A histidine sits on an exposed loop of the target, an archaeal pentapeptide repeat-containing protein, with a lysine just before it and a helix nearby. The starting design, a 66-residue minibinder, lies across this loop and the neighbouring repeats.

Target sequence: MQDEGPIDWSFEGRQGAILHKVKAPNSNFRRCILEDADLSESNFEDSDFRKAAMRGANLMKTAFDNCDFRGTDLKKARMNMSVYRNCKFTGADLRGIRGKHAIWEGSDWWNAKLDEDLEKVLAKKWPKPSDE

Starting binder: MSNEDSKSYKDWDNLEIIVKKIDGKYYLFFSTGSDMSVDKFSDAMWKINRYKASGGIKNLKVKIEQ

The predicted pose of the binder on its target:
Amino acid sequence: MQDEGPIDWSFEGRQGAILHKVKAPNSNFRRCILEDADLSESNFEDSDFRKAAMRGANLMKTAFDNCDFRGTDLKKARMNMSVYRNCKFTGADLRGIRGKHAIWEGSDWWNAKLDEDLEKVLAKKWPKPSDE
Amino acid sequence: MSNEDSKSYKDWDNLEIIVKKIDGKYYLFFSTGSDMSVDKFSDAMWKINRYKASGGIKNLKVKIEQ
Repeated sequence: MQDEGPIDWSFEGRQGAILHKVKAPNSNFRRCILEDADLSESNFEDSDFRKAAMRGANLMKTAFDNCDFRGTDLKKARMNMSVYRNCKFTGADLRGIRGKHAIWEGSDWWNAKLDEDLEKVLAKKWPKPSDE
Repeated sequence: MSNEDSKSYKDWDNLEIIVKKIDGKYYLFFSTGSDMSVDKFSDAMWKINRYKASGGIKNLKVKIEQ
């Protein structure tokens, strides 16, 4: 895994970018265009992806702990075996993703747009906390 | 067919990872039919421990073949 240090690509067009096997925690991808980008087998923990365009992106086997995905377009992304521990997903679009074995502990996945079959699995495995 | 790209969410709770050292690298072979490699054993265990700590994969099996 190549240690890239923090990346700041906020508001940039990076369609198809290759960030495979990179270590870049604390990065800023806010409003970045990352459609079809390869972020697989990487570490982007503590990063900002708010309102990024990530349709079709490959996120497989990547750590995204404590990331902000609010408003992110993730339609059809490959999210299998990735970790989204303690992430924010309000307003994100997750329709069409492939997400088997992904980890959603502490994330508010219910605030995103989801396919029905995925919603059922997530509700069973990581149920929405009760209001009090 | 590789389980990795399946749209089906059957067997989400079942994952086996085999760790082997090959040519100075540590390979993680996933029961989904794919693999990845890392340079250090500690990196392999760090990756695996993220799956273990979550509790979201109830039948996670790890075999280390060094």

Every structure and effect described here comes from computer prediction, and none is measured. Each variant mutates the binder and is compared with the template, the best design up to that point.

## Two acidic side chains

Is D5→E/S54→D worth pursuing for binding? No, it is predicted to bind far worse, with no reliable docking arrangement. In the template, binder D5 forms a salt bridge with target R78, and binder S54 rests against target I103. A charge beside that hydrophobic side chain may be costly, though either mutation could be responsible.

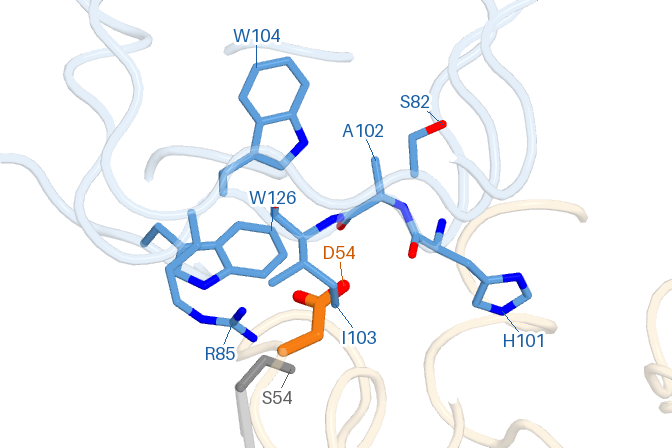
S54→D is overlaid on the template's pose near target R85, I103 and W126, with the old side chain gray, the new one orange and target residues blue. These views use one predicted model apiece and draw its polar contacts as dashes; the text counts only contacts that most of the models share.

## Moving an aspartate

How would affinity compare if the template carried T32→D/D35→N? Predicted affinity is higher, and this becomes the template. Loop residue 32 goes from grazing target M81 and H101 to packing against M81. Strand residue 35 loses its backbone hydrogen bond to target K61 and only brushes that residue and E41. Removing a negative charge near E41 may help, but these contacts do not clearly explain the gain.

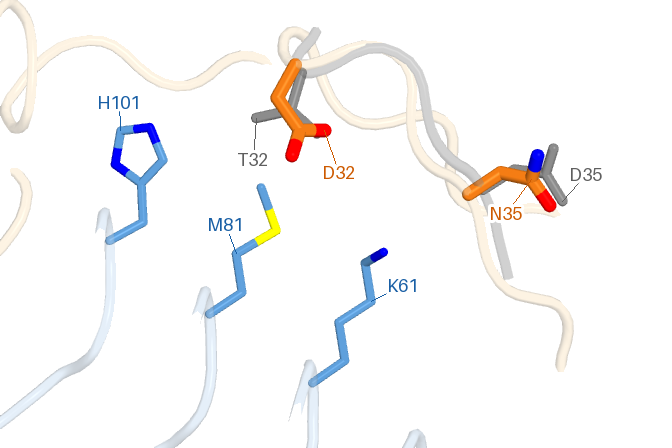
T32→D and D35→N are shown with target K61, M81 and H101.

## The rings beside a methionine

Does F30→E/Y51→H make the binder stickier? No, it is predicted to be far less sticky, and no dependable pose emerges. Binder F30, on a strand, and Y51, on the helix, both lie against target M81. F30 also covers target K61, while Y51 hydrogen-bonds to the M81 backbone. More polar replacements probably cover the greasy methionine poorly.

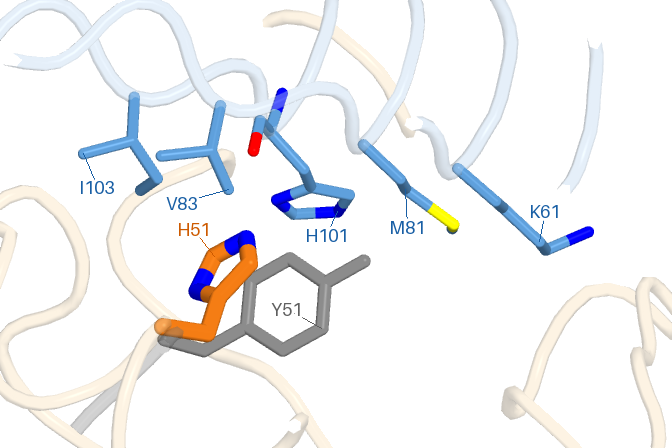
Y51→H is overlaid on the template's pose among target K61, M81, V83, H101 and I103.

## A serine and a tryptophan

Does D5→S/K47→W hurt or help binding? It helps in the prediction, and both mutations are kept. Binder D5 has no stable contact in the current template, whereas serine hydrogen-bonds to target D117. On the helix, W47 trades the lysine's hydrogen bond to the target K61 backbone for packing across K61, T62 and A63. The broad ring plausibly buries more surface, but the two mutations share the credit.

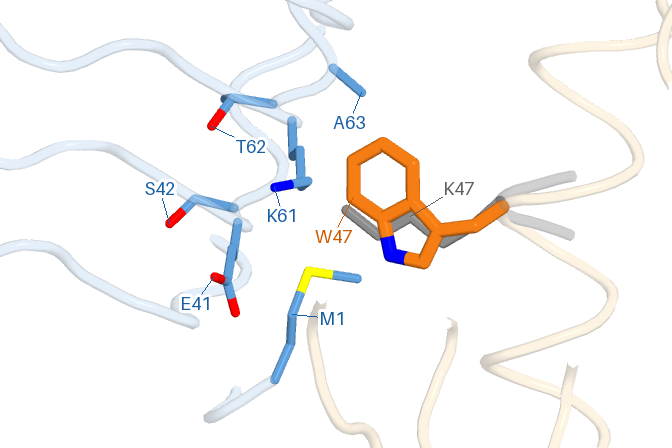
K47→W is shown with target K61, T62, A63 and their neighbours.

## Proline in a strand

Does D13→I/M36→P make the binder stick better? No, predicted binding is much worse, and the model cannot place the binder with confidence. Isoleucine cannot reproduce binder D13's salt bridge to target K125. Binder M36 lies against target E41 and K61, and proline, which lacks a backbone NH, may also distort its strand.

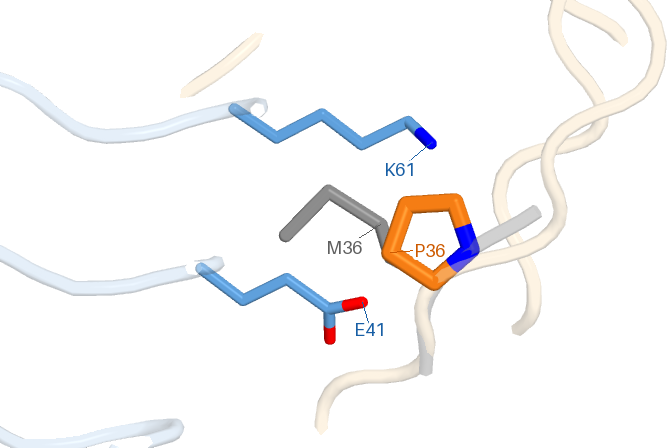
M36→P is overlaid on the template's pose beside target E41 and K61.

## Two smaller side chains

True or false: does Y51→S/I57→A bind less tightly than the template? True, it is predicted to bind far less tightly. Binder S51 gives up the tyrosine's hydrogen bond and packing at target M81 and hardly reaches I103. Binder A57 loses the isoleucine's contact with target H101. New contacts from binder S54 apparently cannot compensate for the lost cover.

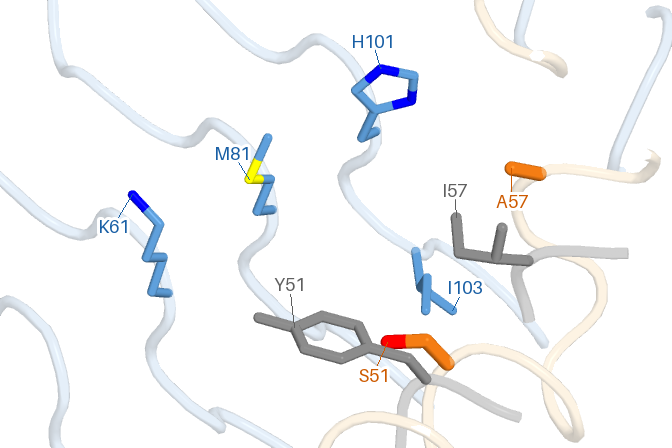
Y51→S and I57→A are shown with target K61, M81, H101 and I103.

## Leucine on the helix

Is N3→I/R50→L worth pursuing? Not for binding, which is predicted to be about unchanged, so the template stays. Binder position 3 has little contact in either form. L50 keeps the arginine's packing on target V83 and drops both a salt bridge to D65 and a like-charge approach to R85. That loss and that relief may roughly cancel.

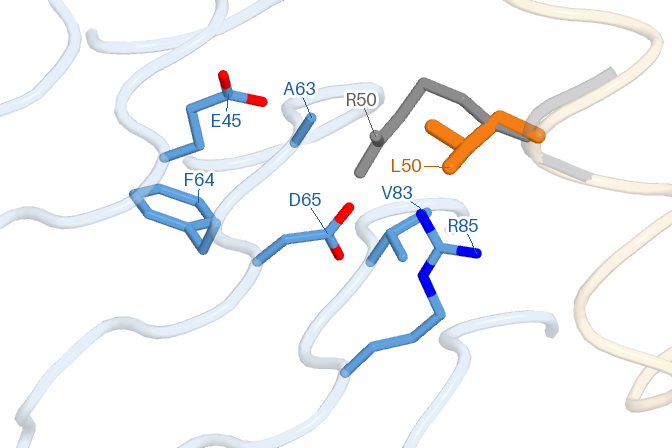
R50→L is shown with target D65, V83, R85 and nearby residues.

## Charges in the early loop

How would affinity compare with W12→D/N14→R? Predicted affinity is lower. Binder W12 nestles between the target's G99–A102 loop and L118, V121, K125 and W126, and aspartate holds none of these contacts. Binder position 14 only skims target H101 either way, so losing the ring is the likelier cause.

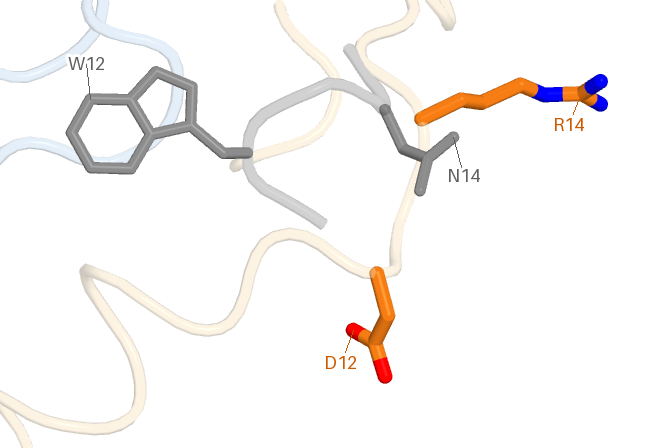
W12→D and N14→R are shown with the old binder overlaid on the new pose, where no target residue is close enough to draw.

## Shifting a branch

Does I57→L make the binder stickier? Yes, it is predicted to be stickier and becomes the template. In this loop, isoleucine packs on target H101, while leucine reaches both H101 and I103. Binder L15 also gains contact with target M81. The two side chains are the same size, so branching farther from the backbone probably gives a better fit.

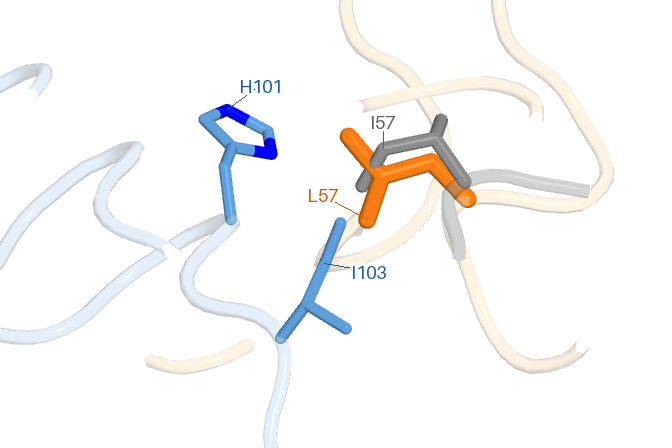
I57→L is shown with target H101 and I103.

## A glutamate and a glycine

Does N3→E/L57→G hurt or help? It hurts predicted binding severely. Binder position 3 makes no lasting contact before or after. Glycine at 57 leaves target H101 and I103, and the backbone hydrogen bonds from binder R50, A53 and S54 to target R85 disappear. The leucine may therefore steady the whole stretch before it.

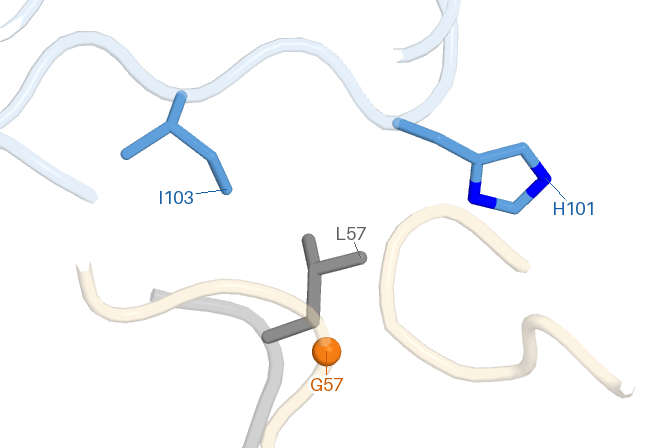
L57→G is shown with target H101 and I103.

## Replacing a loop glycine

Does K7→M/G56→D make the binder stick better? No, the model makes binding far worse. Binder position 7 loses only a glancing contact with target D117. Binder D56 actually gains contacts, packing on target I103, E105 and W126 and hydrogen-bonding to K125 and W126. However, binder S54 and G55 lose backbone hydrogen bonds to target R85 and W126. The loop may need glycine's flexibility, and an aspartate beside E105 may be repelled.

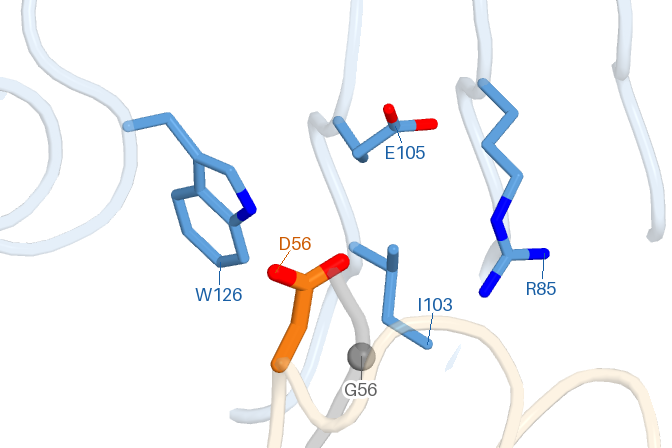
G56→D is shown with target R85, I103, E105 and W126.

## Trimming an aspartate

True or false: does D13→A bind less tightly? True, and the predicted drop is large. The salt bridge to target K125 disappears, and neighbouring binder W12 loses its packing on target H101 and A102 and its hydrogen bond to the A102 backbone. This mutation stands alone, so D13 clearly matters in the model, perhaps partly by holding the tryptophan in place.

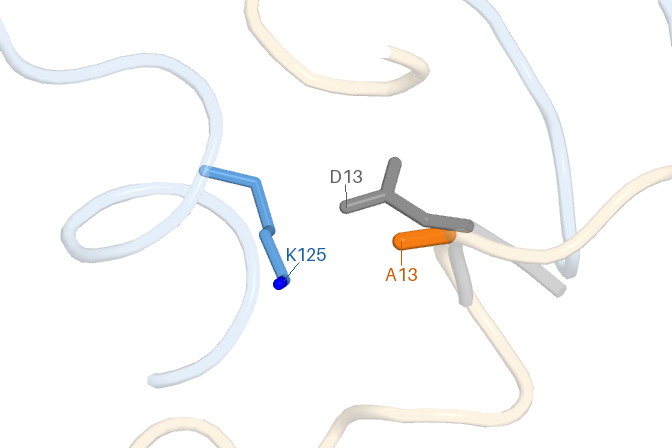
D13→A is shown with target K125.

## One lysine out, another in

Is K10→D/R50→K worth pursuing? Yes, it is predicted to bind better, and both mutations carry forward. Binder K50 keeps the salt bridge to target D65 and the backbone hydrogen bond to R85, and adds a salt bridge to E45. Binder position 10 has no persistent contact either way, although a negative charge could suit the nearby target K100. Neither contribution is isolated.

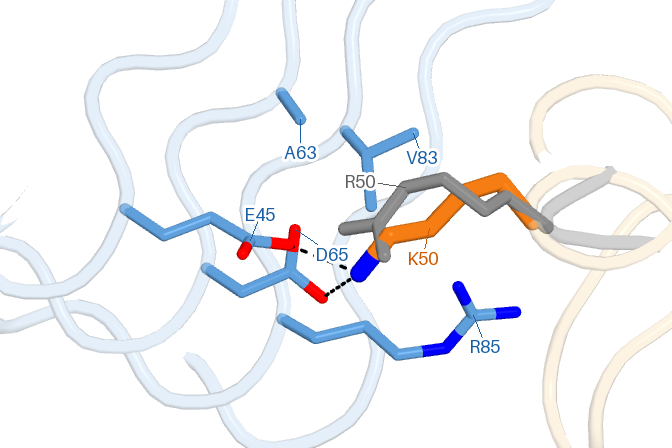
R50→K is shown with target E45, A63, D65, V83 and R85.

## Tyrosine to glutamate

How would affinity compare with Y9→E alone? It is expected to be lower. The tyrosine lies across target K100, D117, L118 and V121, whereas glutamate abandons that patch for a salt bridge to K124. Binder W12 also loosens from target H101 and A102. An ion pair seems a poor exchange for a ring on this partly hydrophobic surface.

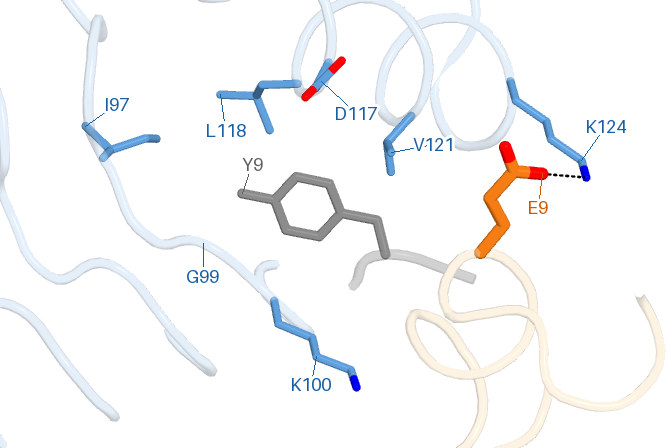
Y9→E is shown with target K100, D117, L118, V121, K124 and their neighbours.

## An amide and an alanine

Does D11→N/M36→A make the binder stickier? No, it is predicted to be less sticky. Neutral binder N11 loses the salt bridge to target K100. Binder A36 still touches target E41 but no longer K61, probably because it is too short. Either loss could account for the decline.

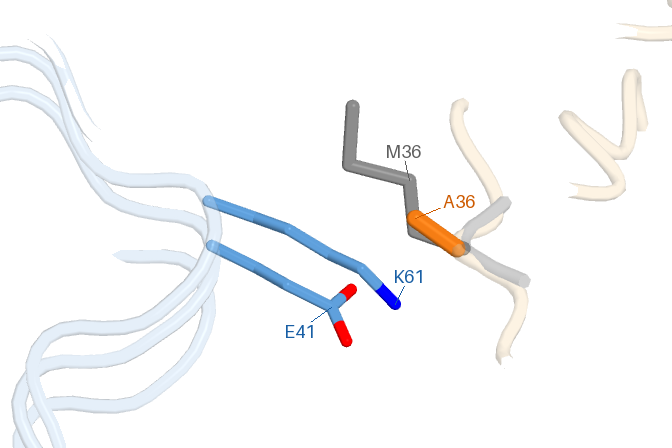
M36→A is shown with target E41 and K61.

## A different ring

Does W12→Y/K50→G hurt or help? It hurts badly in the prediction, leaving no trustworthy pose. Tyrosine is smaller than tryptophan and may not fill the space between target H101 and V121 or reproduce the hydrogen bond to the A102 backbone. Glycine at binder position 50 cannot pair with target E45 or D65 and may weaken the helix. The two effects cannot be separated.

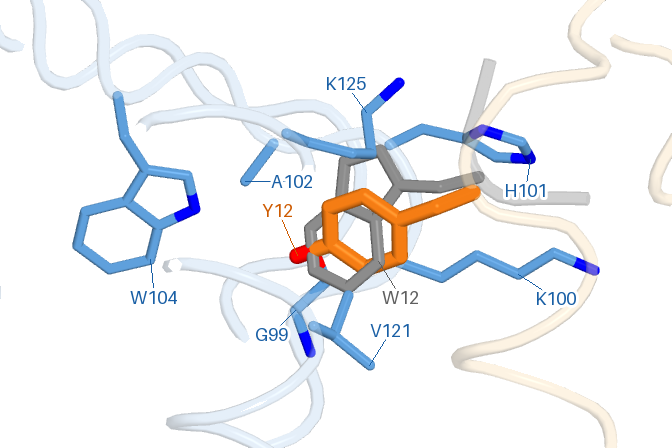
W12→Y is shown with the target's G99–A102 loop, W104, V121 and K125.

## Relocating a leucine

Does S8→L/L57→A make the binder stick better? No, predicted binding is worse. Binder position 8 loses its backbone hydrogen bond to target K100, and binder D11 loses its salt bridge there. Binder A57 misses target I103 and only grazes H101, in keeping with the other variants that shrink this side chain.

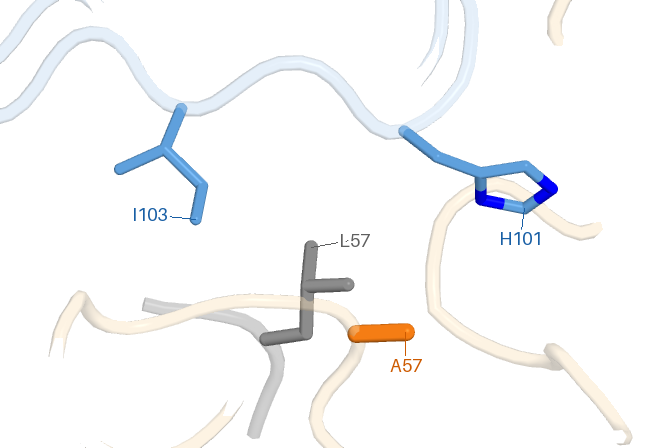
L57→A is shown with target H101 and I103.

## A proline and a tryptophan

True or false: does Y9→P/L57→W bind less tightly? True, far less tightly according to the model. Binder P9 leaves the tyrosine's patch and touches target K124 instead, while binder D11 and W12 lose their hold on target K100 and H101, respectively. Binder W57 still packs on target H101 and I103. The proline is thus the likelier cause, though the bulkier ring may contribute.

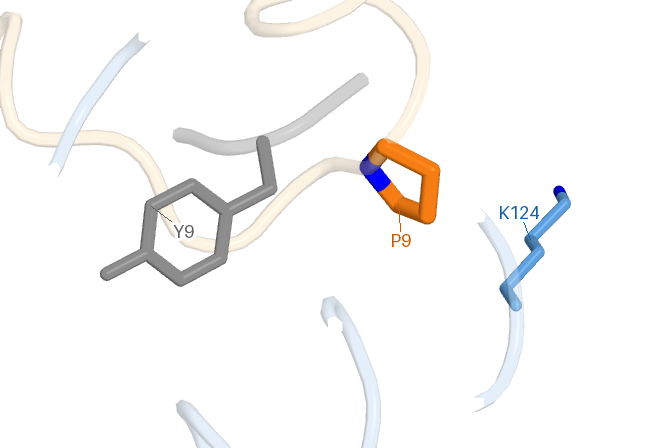
Y9→P is shown near target K124, with the old binder overlaid on the new pose.

## Two hydroxyl groups

Is D11→S/F30→Y worth pursuing? Not for binding, which is predicted to stay about level, so the template is retained. Binder S11 replaces the salt bridge to target K100 with a hydrogen bond, and binder Y30 packs on target K61 and M81 as phenylalanine does. Each seems to preserve its predecessor's role.

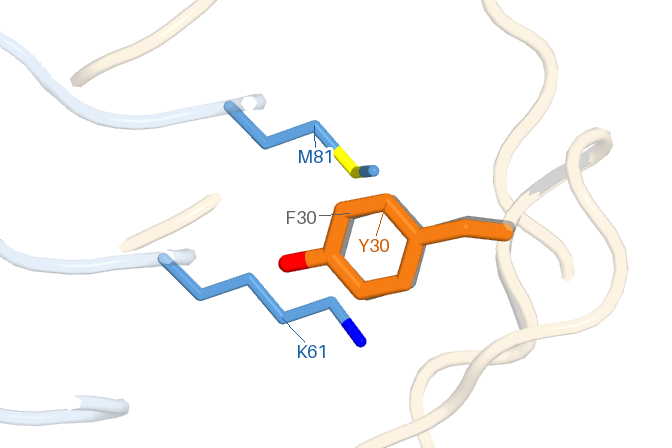
F30→Y is shown with target K61 and M81.

## The resulting design

The best design carries D5→S/K10→D/T32→D/D35→N/K47→W/R50→K/I57→L. It is predicted to bind far better than the starting design, with a confidently modelled interface.

Final binder: MSNESSKSYDDWDNLEIIVKKIDGKYYLFFSDGSNMSVDKFSDAMWWINKYKASGGLKNLKVKIEQ

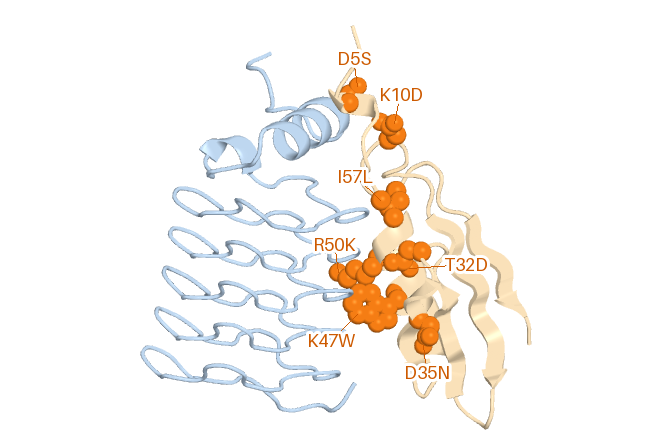
The final complex is shown with the target pale blue, the binder pale orange and the side chains that differ from the start as orange spheres.

## What does this target want?

The predictions favor aromatic rings between the target's H101 loop and the helix bearing L118 and V121, supplied by binder W12 and Y9. Beside them, binder D13 should pair with target K125, while binder position 11 appears to accept aspartate or serine against target K100. Binder position 57 does best with leucine spanning target H101 and I103.

Along the repeats, they favor phenylalanine or tyrosine at binder position 30 and tyrosine at 51 around target M81, with M36 and W47 against target K61. Lysine at binder position 50 suits target E45 and D65, although leucine is tolerated in place of the original arginine. Most of these preferences come from paired mutations, and only positions 9, 13 and 57 are tested alone.

The predictions argue against shrinking the packing side chains or making them charged, removing the aspartate at 13, placing proline at 9 or 36, and putting aspartate at 54 or 56, where the binder's loop lies close to target I103.